# Changing a minibinder against flagellar protein FlbD

The starting design was a 77-residue minibinder against flagellar protein FlbD from an unclassified Candidatus Riflebacteria bacterium. No binder here was made or tested; structures and binding effects alike are computed predictions.

Target, possibly one domain of the protein: MIKLARINGNPFYLNAELIEQIESSPDTVITLHTGKTVMVANSIQQVIHKIVCYKRRIHTHRIRRKKASGTVA

Starting binder: GPPPAKLRIPITFKEADREMTPEEEREFDRNERRGLRILARADGKPPREAKAIFEEFIPLMAGGPINLNDMRVEVVQ

Folding the sequences together gives this model.
């Protein structure tokens, strides 16, 4: 999950793996694999940074689940 | 008039088959700080300039089991 903000500023969480593409024009619009679009207050730079950190986080979690590490950044 | 240009970034999640090492994690953290400074330069830039800046950013974050080479930055109209 990544935390984003709606255009009105209200926070929400999105499963980053549902994201098909991101556009900036100039508002940031996220297209999901379901075909739905979400407009967010975050800049496209902010969304990309959150996706990169998510990829790192889920990779670590999925590998470590057999160890029950419980360490989460 | 013609529609304004915009950035488009397709996103693909690929599985990785190993953990990051502690050294790779430290390198990621250092490159993330540098990468955020690079990304800040894209603010307010036209799409072609912003594309080039994103293309500086992506290789910094590519490394170890995390593959970002499939994050292609496109300028479309």
């Amino acid at each position: 999950m990544i935390k984003l903000a709606r255009i009105n500023g209200n926070p929400f969480y999105l499963n980053a793996e549902l994201i098909e593409q991101i556009e900036s024009s100039p508002d940031t619009v996220i297209t999901l694999h379901t075909g739905k679009t979400v407009m967010v207050a975050n800049s496209i730079q902010q969304v990309i940074h959150k996706i990169v950190c998510y990829k790192r986080r889920i990779h670590t979690h999925r590998i470590r689940r057999k160890k029950a590490s419980g360490t989460v950044a | 008039g013609p529609p304004p240009a915009k950035l488009r970034i397709p996103i693909t999640f690929k599985e990785a088959d190993r953990e990051m090492t502690p050294e790779e994690e430290r390198e990621f953290d250092r490159n993330e700080r540098r990468g955020l400074r690079i990304l800040a330069r894209a603010d307010g830039k036209p799409p072609r300039e912003a594309k080039a800046i994103f293309e500086e950013f992506i290789p910094l974050m590519a490394g170890g089991p995390i593959n970002l080479n499939d994050m292609r930055v496109e300028v479309v109209q």

The binder's first strand paired with the target's strand edge through backbone hydrogen bonds, L7 to S24, I9 to I22 and I11 to E20. Binder helices 1 and 2 covered a target helix, with F54, F57 and F28 along its hydrophobic stripe of I44, I48 and V52. Salt bridges joined binder K6 to target E23, and binder E25 and D29 to target R56.

Each variant was made from, and compared with, the best design so far, called the incumbent. All changes were in the binder.

## 1. I9F/A16N

The binder with I9F/A16N was predicted to be weaker than the incumbent. F9 kept its backbone bond to target I22 and its contact with I44 and I48, while loop residue N16 hydrogen-bonded to target H59. Binder F28 and F57, however, lost target V52. The larger ring may have disturbed the fit between the helices.

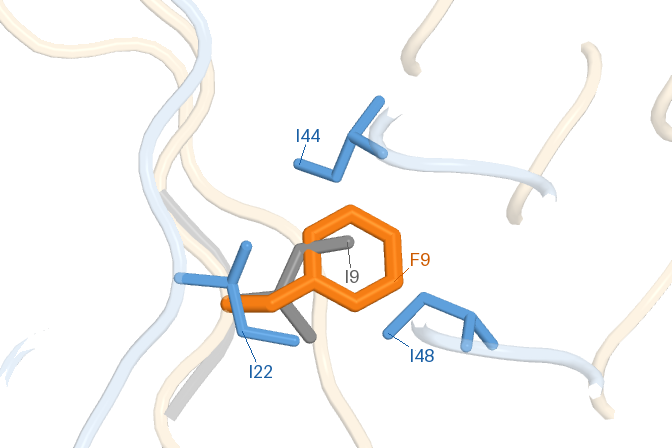
I9F beside target I22, I44 and I48, with the old side chain gray, the new one orange and target residues blue. In every panel, a dashed line is a polar contact in that particular model; the text goes by what most predictions agree on, which may be fewer bonds.

## 2. L7F/E25Q

L7F/E25Q gave what was likely a far poorer binder, and no reliable complex emerged. L7 had paired with target S24, and E25 in helix 1 had bridged to target R56. Either added bulk on the strand or the lost charge could have been responsible.

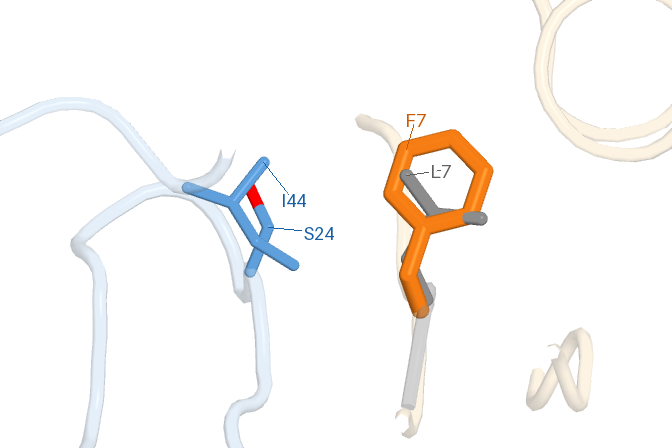
L7F with target S24 and I44.

## 3. D17S/L36E

For D17S/L36E, predicted binding was steady. E36 lay against target H49 as leucine had, suggesting that this helix position accepted a polar side chain. In the loop, S17 only grazed target I63. The starting design remained the incumbent.

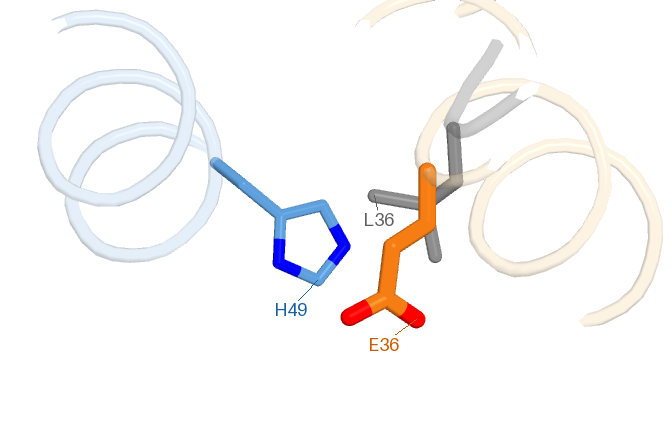
L36E beside target H49.

## 4. I9Y/P65H

The I9Y/P65H variant's modelled grip was far looser than before, with no dependable placement. Loop residue P65 had only brushed target H59, whereas I9 sat against target I44 and I48. As with phenylalanine, an aromatic ring at 9 may have been too large, this time with a hydroxyl to accommodate.

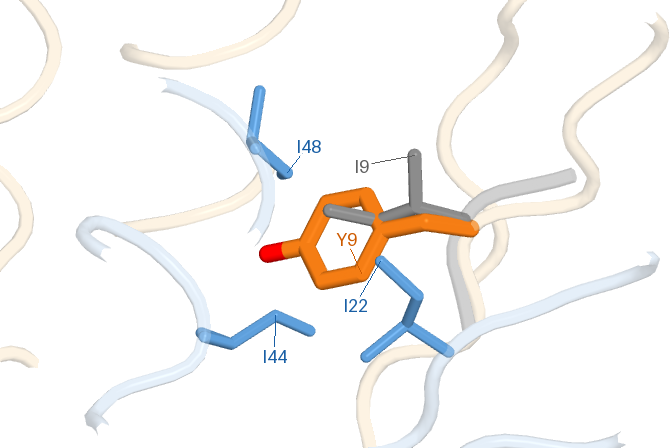
I9Y with target I22, I44 and I48.

## 5. R8E/F57T

The binder with R8E/F57T was predicted to be much weaker, and its position was uncertain. R8E put a negative charge beside target E23. F57T replaced a ring covering target I48 and V52 with a small polar group. Either could plausibly have hurt.

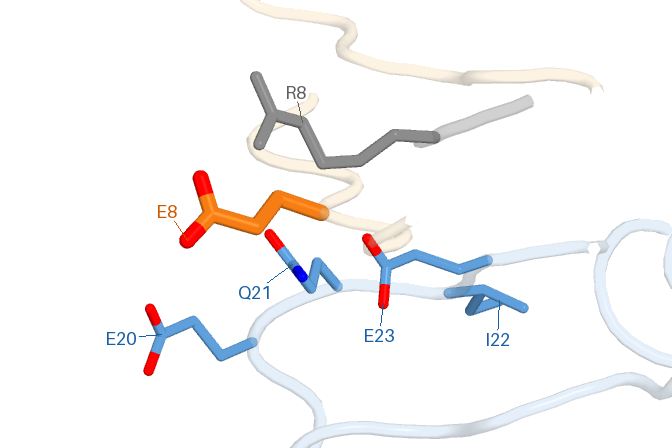
R8E with target E20, Q21, I22 and E23, the variant laid onto the earlier design's pose.

## 6. E19V/D70S

E19V/D70S gave a binder likely on par with the incumbent, which was retained. V19 touched target I63 more lightly than glutamate had, and S70 gave up a faint contact with target K55. Neither loop acid appeared essential.

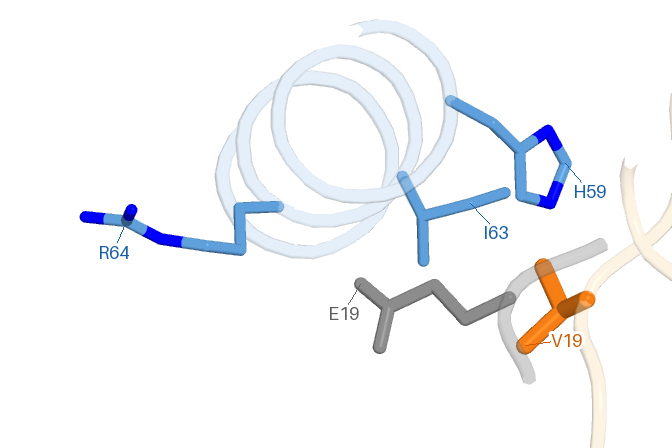
E19V near target H59, I63 and R64.

## 7. R8E/M20A/D29E/F54W

For R8E/M20A/D29E/F54W, computed binding held steady, although the binder shifted. W54 still covered target I44, Q45 and I48. E8 sat near the like charge of target E23, E29 lost the salt bridge to target R56, and A20 made no lasting contact. That R8E was tolerated here pointed to F57T as the likelier problem in variant 5. The incumbent stayed.

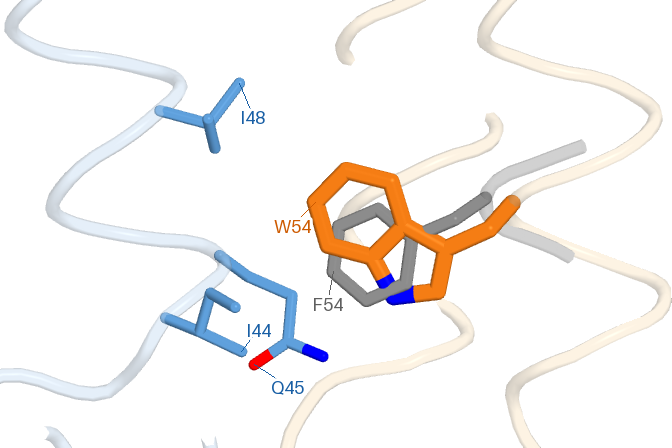
F54W with target I44, Q45 and I48, the old binder laid onto the new pose.

## 8. L7F/M20I/F54L/M71D

The L7F/M20I/F54L/M71D variant's predicted grip was far looser, and no convincing arrangement was found. M20 had been marginal, but F54 and M71 had both covered target I48. Shrinking one and charging the other probably suited that hydrophobic surface poorly, though the recurring L7F was also suspect.

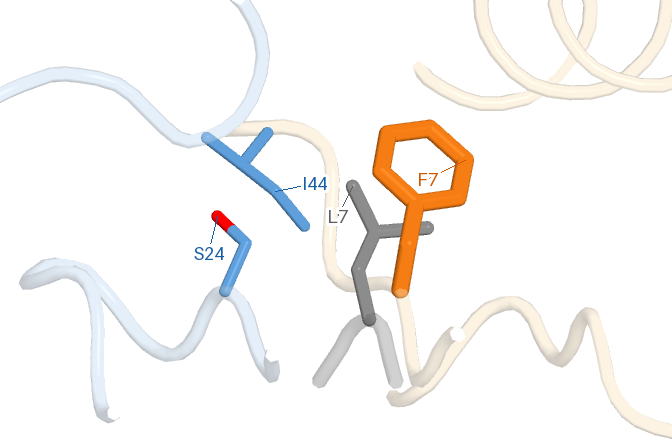
L7F shown with target S24 and I44.

## 9. R8G/E19D/E32A/L39F

The binder with R8G/E19D/E32A/L39F was expected to be much weaker and could not be placed reliably. Glycine made the pairing strand more flexible, and alanine removed the group that had hydrogen-bonded to target H49. The other changes shortened the side chain by target I63 and enlarged the one by target Q45. Their effects could not be separated.

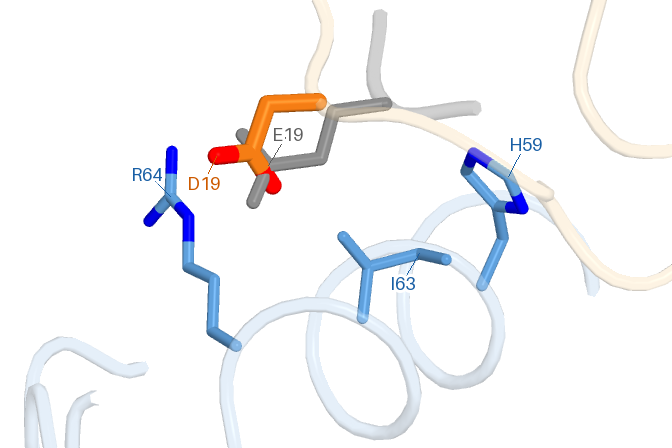
E19D near target H59, I63 and R64, the variant laid onto the earlier design's pose.

## 10. K6R/E32D

K6R/E32D gave what was likely a better binder, and it became the incumbent. R6 kept the salt bridge to target E23, and the shorter D32 kept the hydrogen bond to target H49. Farther away, binder E15 gained a hydrogen bond to target H59, and binder D17 a salt bridge to target K66. The preserved contacts did not themselves explain the gain.

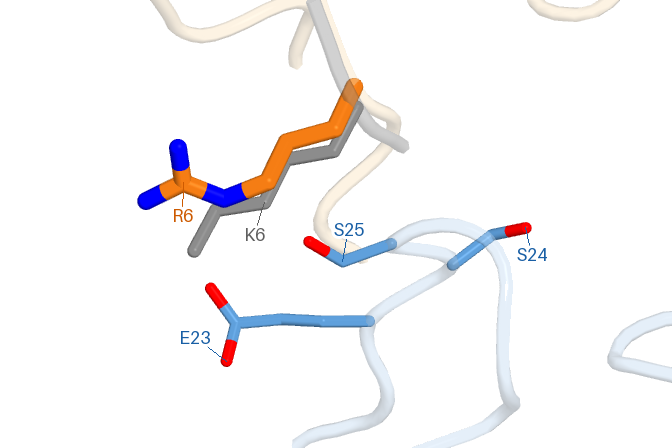
K6R beside target E23, S24 and S25.

## 11. D43N/I66T

For D43N/I66T, predicted binding was unchanged, and the incumbent stood. N43 skimmed target Q45 as aspartate had, while T66 lost isoleucine's contacts with target R56 and H59. The new bonds from binder E15 and D17 also vanished, suggesting that these loop contacts were dispensable.

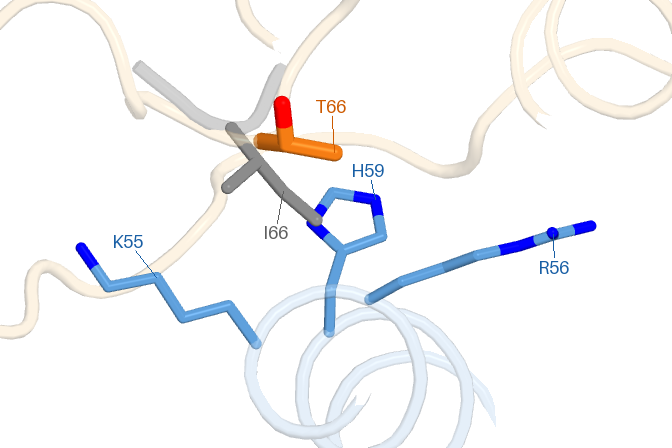
I66T near target K55, R56 and H59.

## 12. D29Q/M61V

The D29Q/M61V variant's modelled grip was looser than before. Neutral Q29 lost the salt bridge to target R56, while V61 in helix 2 still reached target V52. Variant 7 had tolerated losing that bridge while keeping an acid, so the missing charge or the shorter, branched valine may have mattered more.

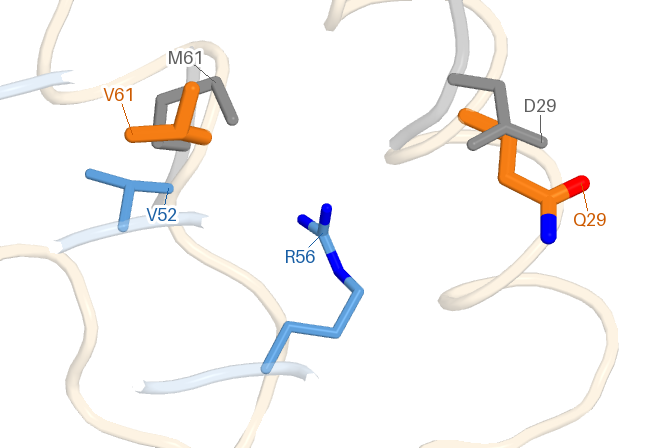
M61V and D29Q with target V52 and R56.

## 13. P10N/E19A

The binder with P10N/E19A was predicted to be much stronger and became the incumbent. P10 had scarcely met target E20 and Q21, whereas N10 hydrogen-bonded to Q21, and binder R8 traded its bond to Q21 for a salt bridge with target E23. A19 gave up a salt bridge to target K67. Removing proline, a poor strand former, may have helped the pairing, although neither change was tried alone.

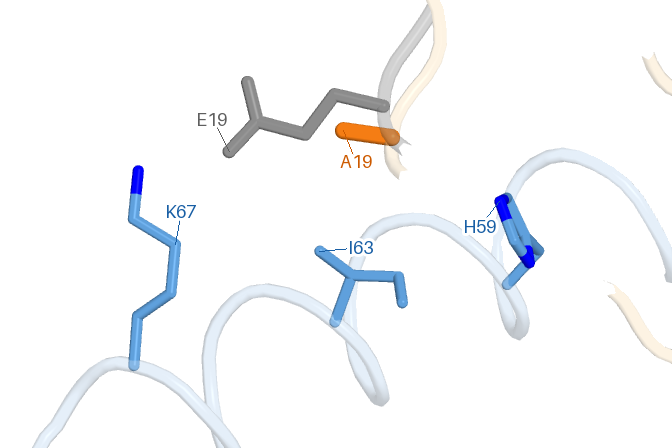
E19A near target H59, I63 and K67.

## 14. L7F/K14L/D17S/L39M

L7F/K14L/D17S/L39M gave what was likely a far poorer binder, without a trustworthy pose. K14 had made a backbone bond with target K55, L39 had rested on target Q45, and D17S had been tolerated earlier. L7 had lain against target I44, and another large loss involving L7F suggested little room there for a ring.

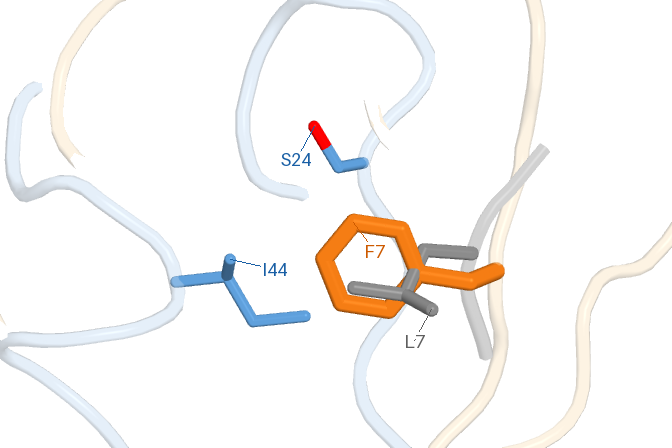
L7F alongside target S24 and I44.

## 15. D17E/M20Y/D32Q/M71A

For D17E/M20Y/D32Q/M71A, computed binding was far lower. Q32 left target H49 for V52 and R56, which binder F28 no longer touched. A71 lost target I48, Y20 moved from target R56 to H59, and E17 made no lasting contact. Reduced hydrophobic cover and the lost H49 bond were plausible causes.

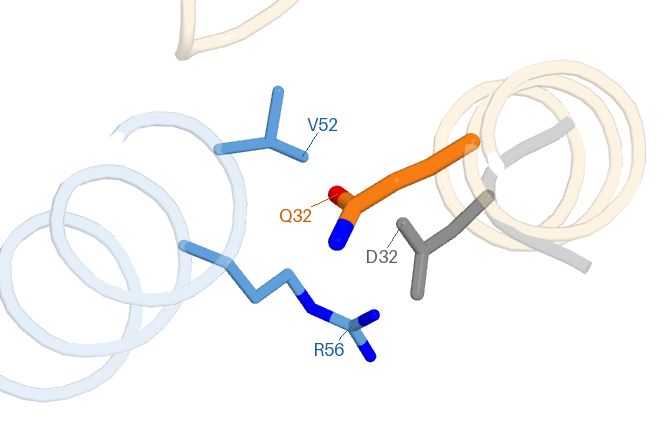
D32Q with target V52 and R56, the old binder laid onto the new pose.

## 16. E15R/D17F/F28W/L36F

The E15R/D17F/F28W/L36F variant's predicted grip was much looser. Yet W28 still met target V52 and R56, and F36 still met target H49, while R15 and F17 contributed little contact. Binder N10 lost its bond to target Q21, but the contacts did not account well for so large a drop.

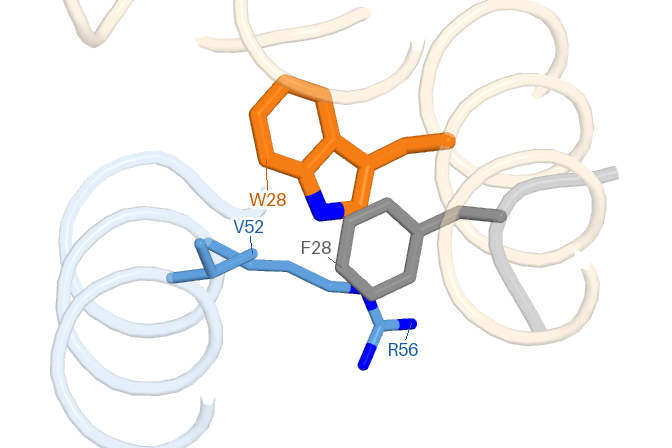
F28W beside target V52 and R56.

## 17. R6K/P59E/A62S/N69S

The binder with R6K/P59E/A62S/N69S was predicted to be stronger and became the incumbent. The restored K6 kept the salt bridge to target E23. E59, S62 and S69 made no lasting target contact, though N69 had touched target K55. Binder L39 now reached target I48. The benefit may have been indirect, perhaps from removing a proline from helix 2.

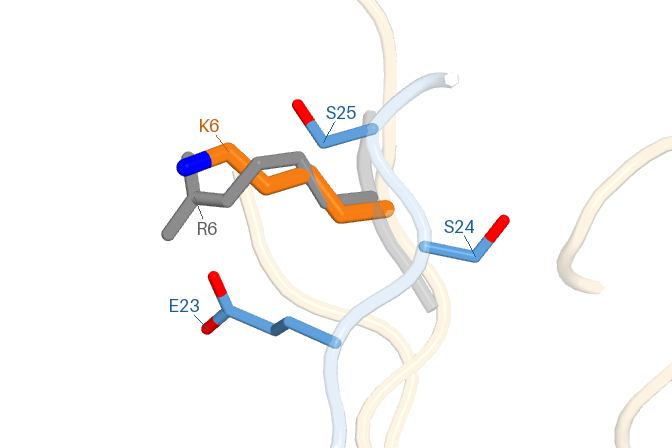
R6K beside target E23, S24 and S25.

## 18. F54K/I66L

F54K/I66L gave what was likely a far poorer binder. K54 lost phenylalanine's hold on target I44, Q45 and I48, and L66 left target R56. Since variant 11 had tolerated a similar loss at 66, the probable cause was a charged side chain replacing the ring over a hydrophobic patch.

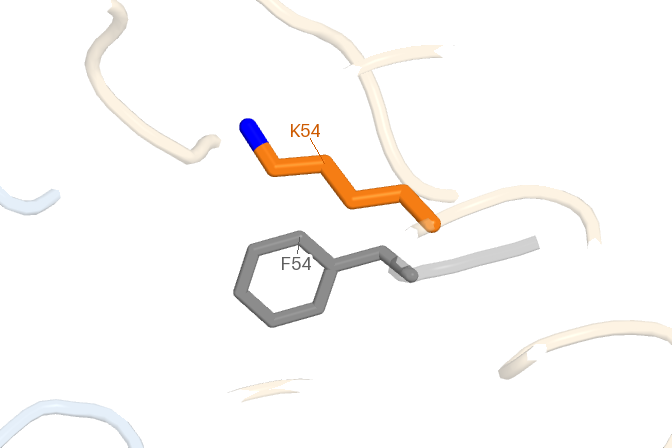
F54K, the old binder laid onto the new pose, with no target residue close enough to be drawn.

## 19. F28E/F54N

For F28E/F54N, predicted binding was far lower, and the complex was poorly defined. Polar groups replaced the rings over target V52 and R56 and over target I44, Q45 and I48, probably stripping cover from both ends of the hydrophobic stripe.

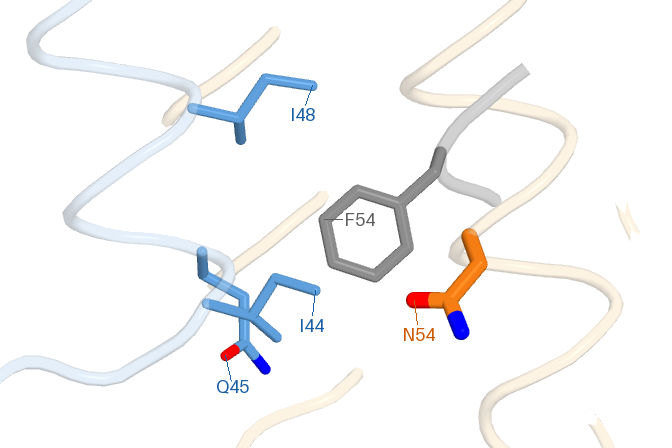
F54N with target I44, Q45 and I48, the variant laid onto the earlier design's pose.

## The resulting design

Variant 17 was the best overall, with a confidently modelled interface and far better predicted binding than the start. It carried P10N/E19A/E32D/P59E/A62S/N69S, position 6 having returned to lysine.

Final binder: GPPPAKLRINITFKEADRAMTPEEEREFDRNDRRGLRILARADGKPPREAKAIFEEFIELMSGGPINLSDMRVEVVQ

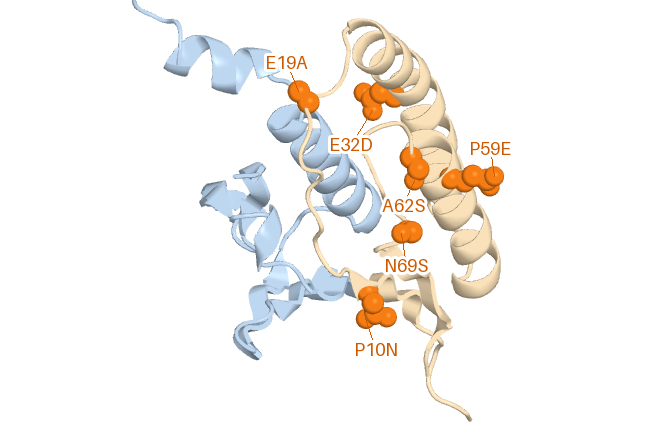
The whole final complex, with the target pale blue, the binder pale orange and side chains that differ from the start as orange spheres.

## What the target wants

The predictions favored a binder strand paired with target E20, I22 and S24, with aliphatic side chains at binder positions 7, 9 and 11. Asparagine at 10, bonded to target Q21, came with the largest gain, and lysine or arginine at 6 complemented target E23.

They also favored hydrophobic cover for target I44, I48 and V52: phenylalanine or tryptophan at binder 54, phenylalanine at 28 and 57, and methionine at 61 and 71. At the polar border, the best design kept aspartates at 32 and 29, facing target H49 and R56. Binder positions 17, 19, 36, 43, 66 and 70 each tolerated some substitution.

Although changes were never tried singly, the predictions argued against aromatic rings at binder 7 and 9, and against smaller or polar replacements at 28, 54, 57 and 71.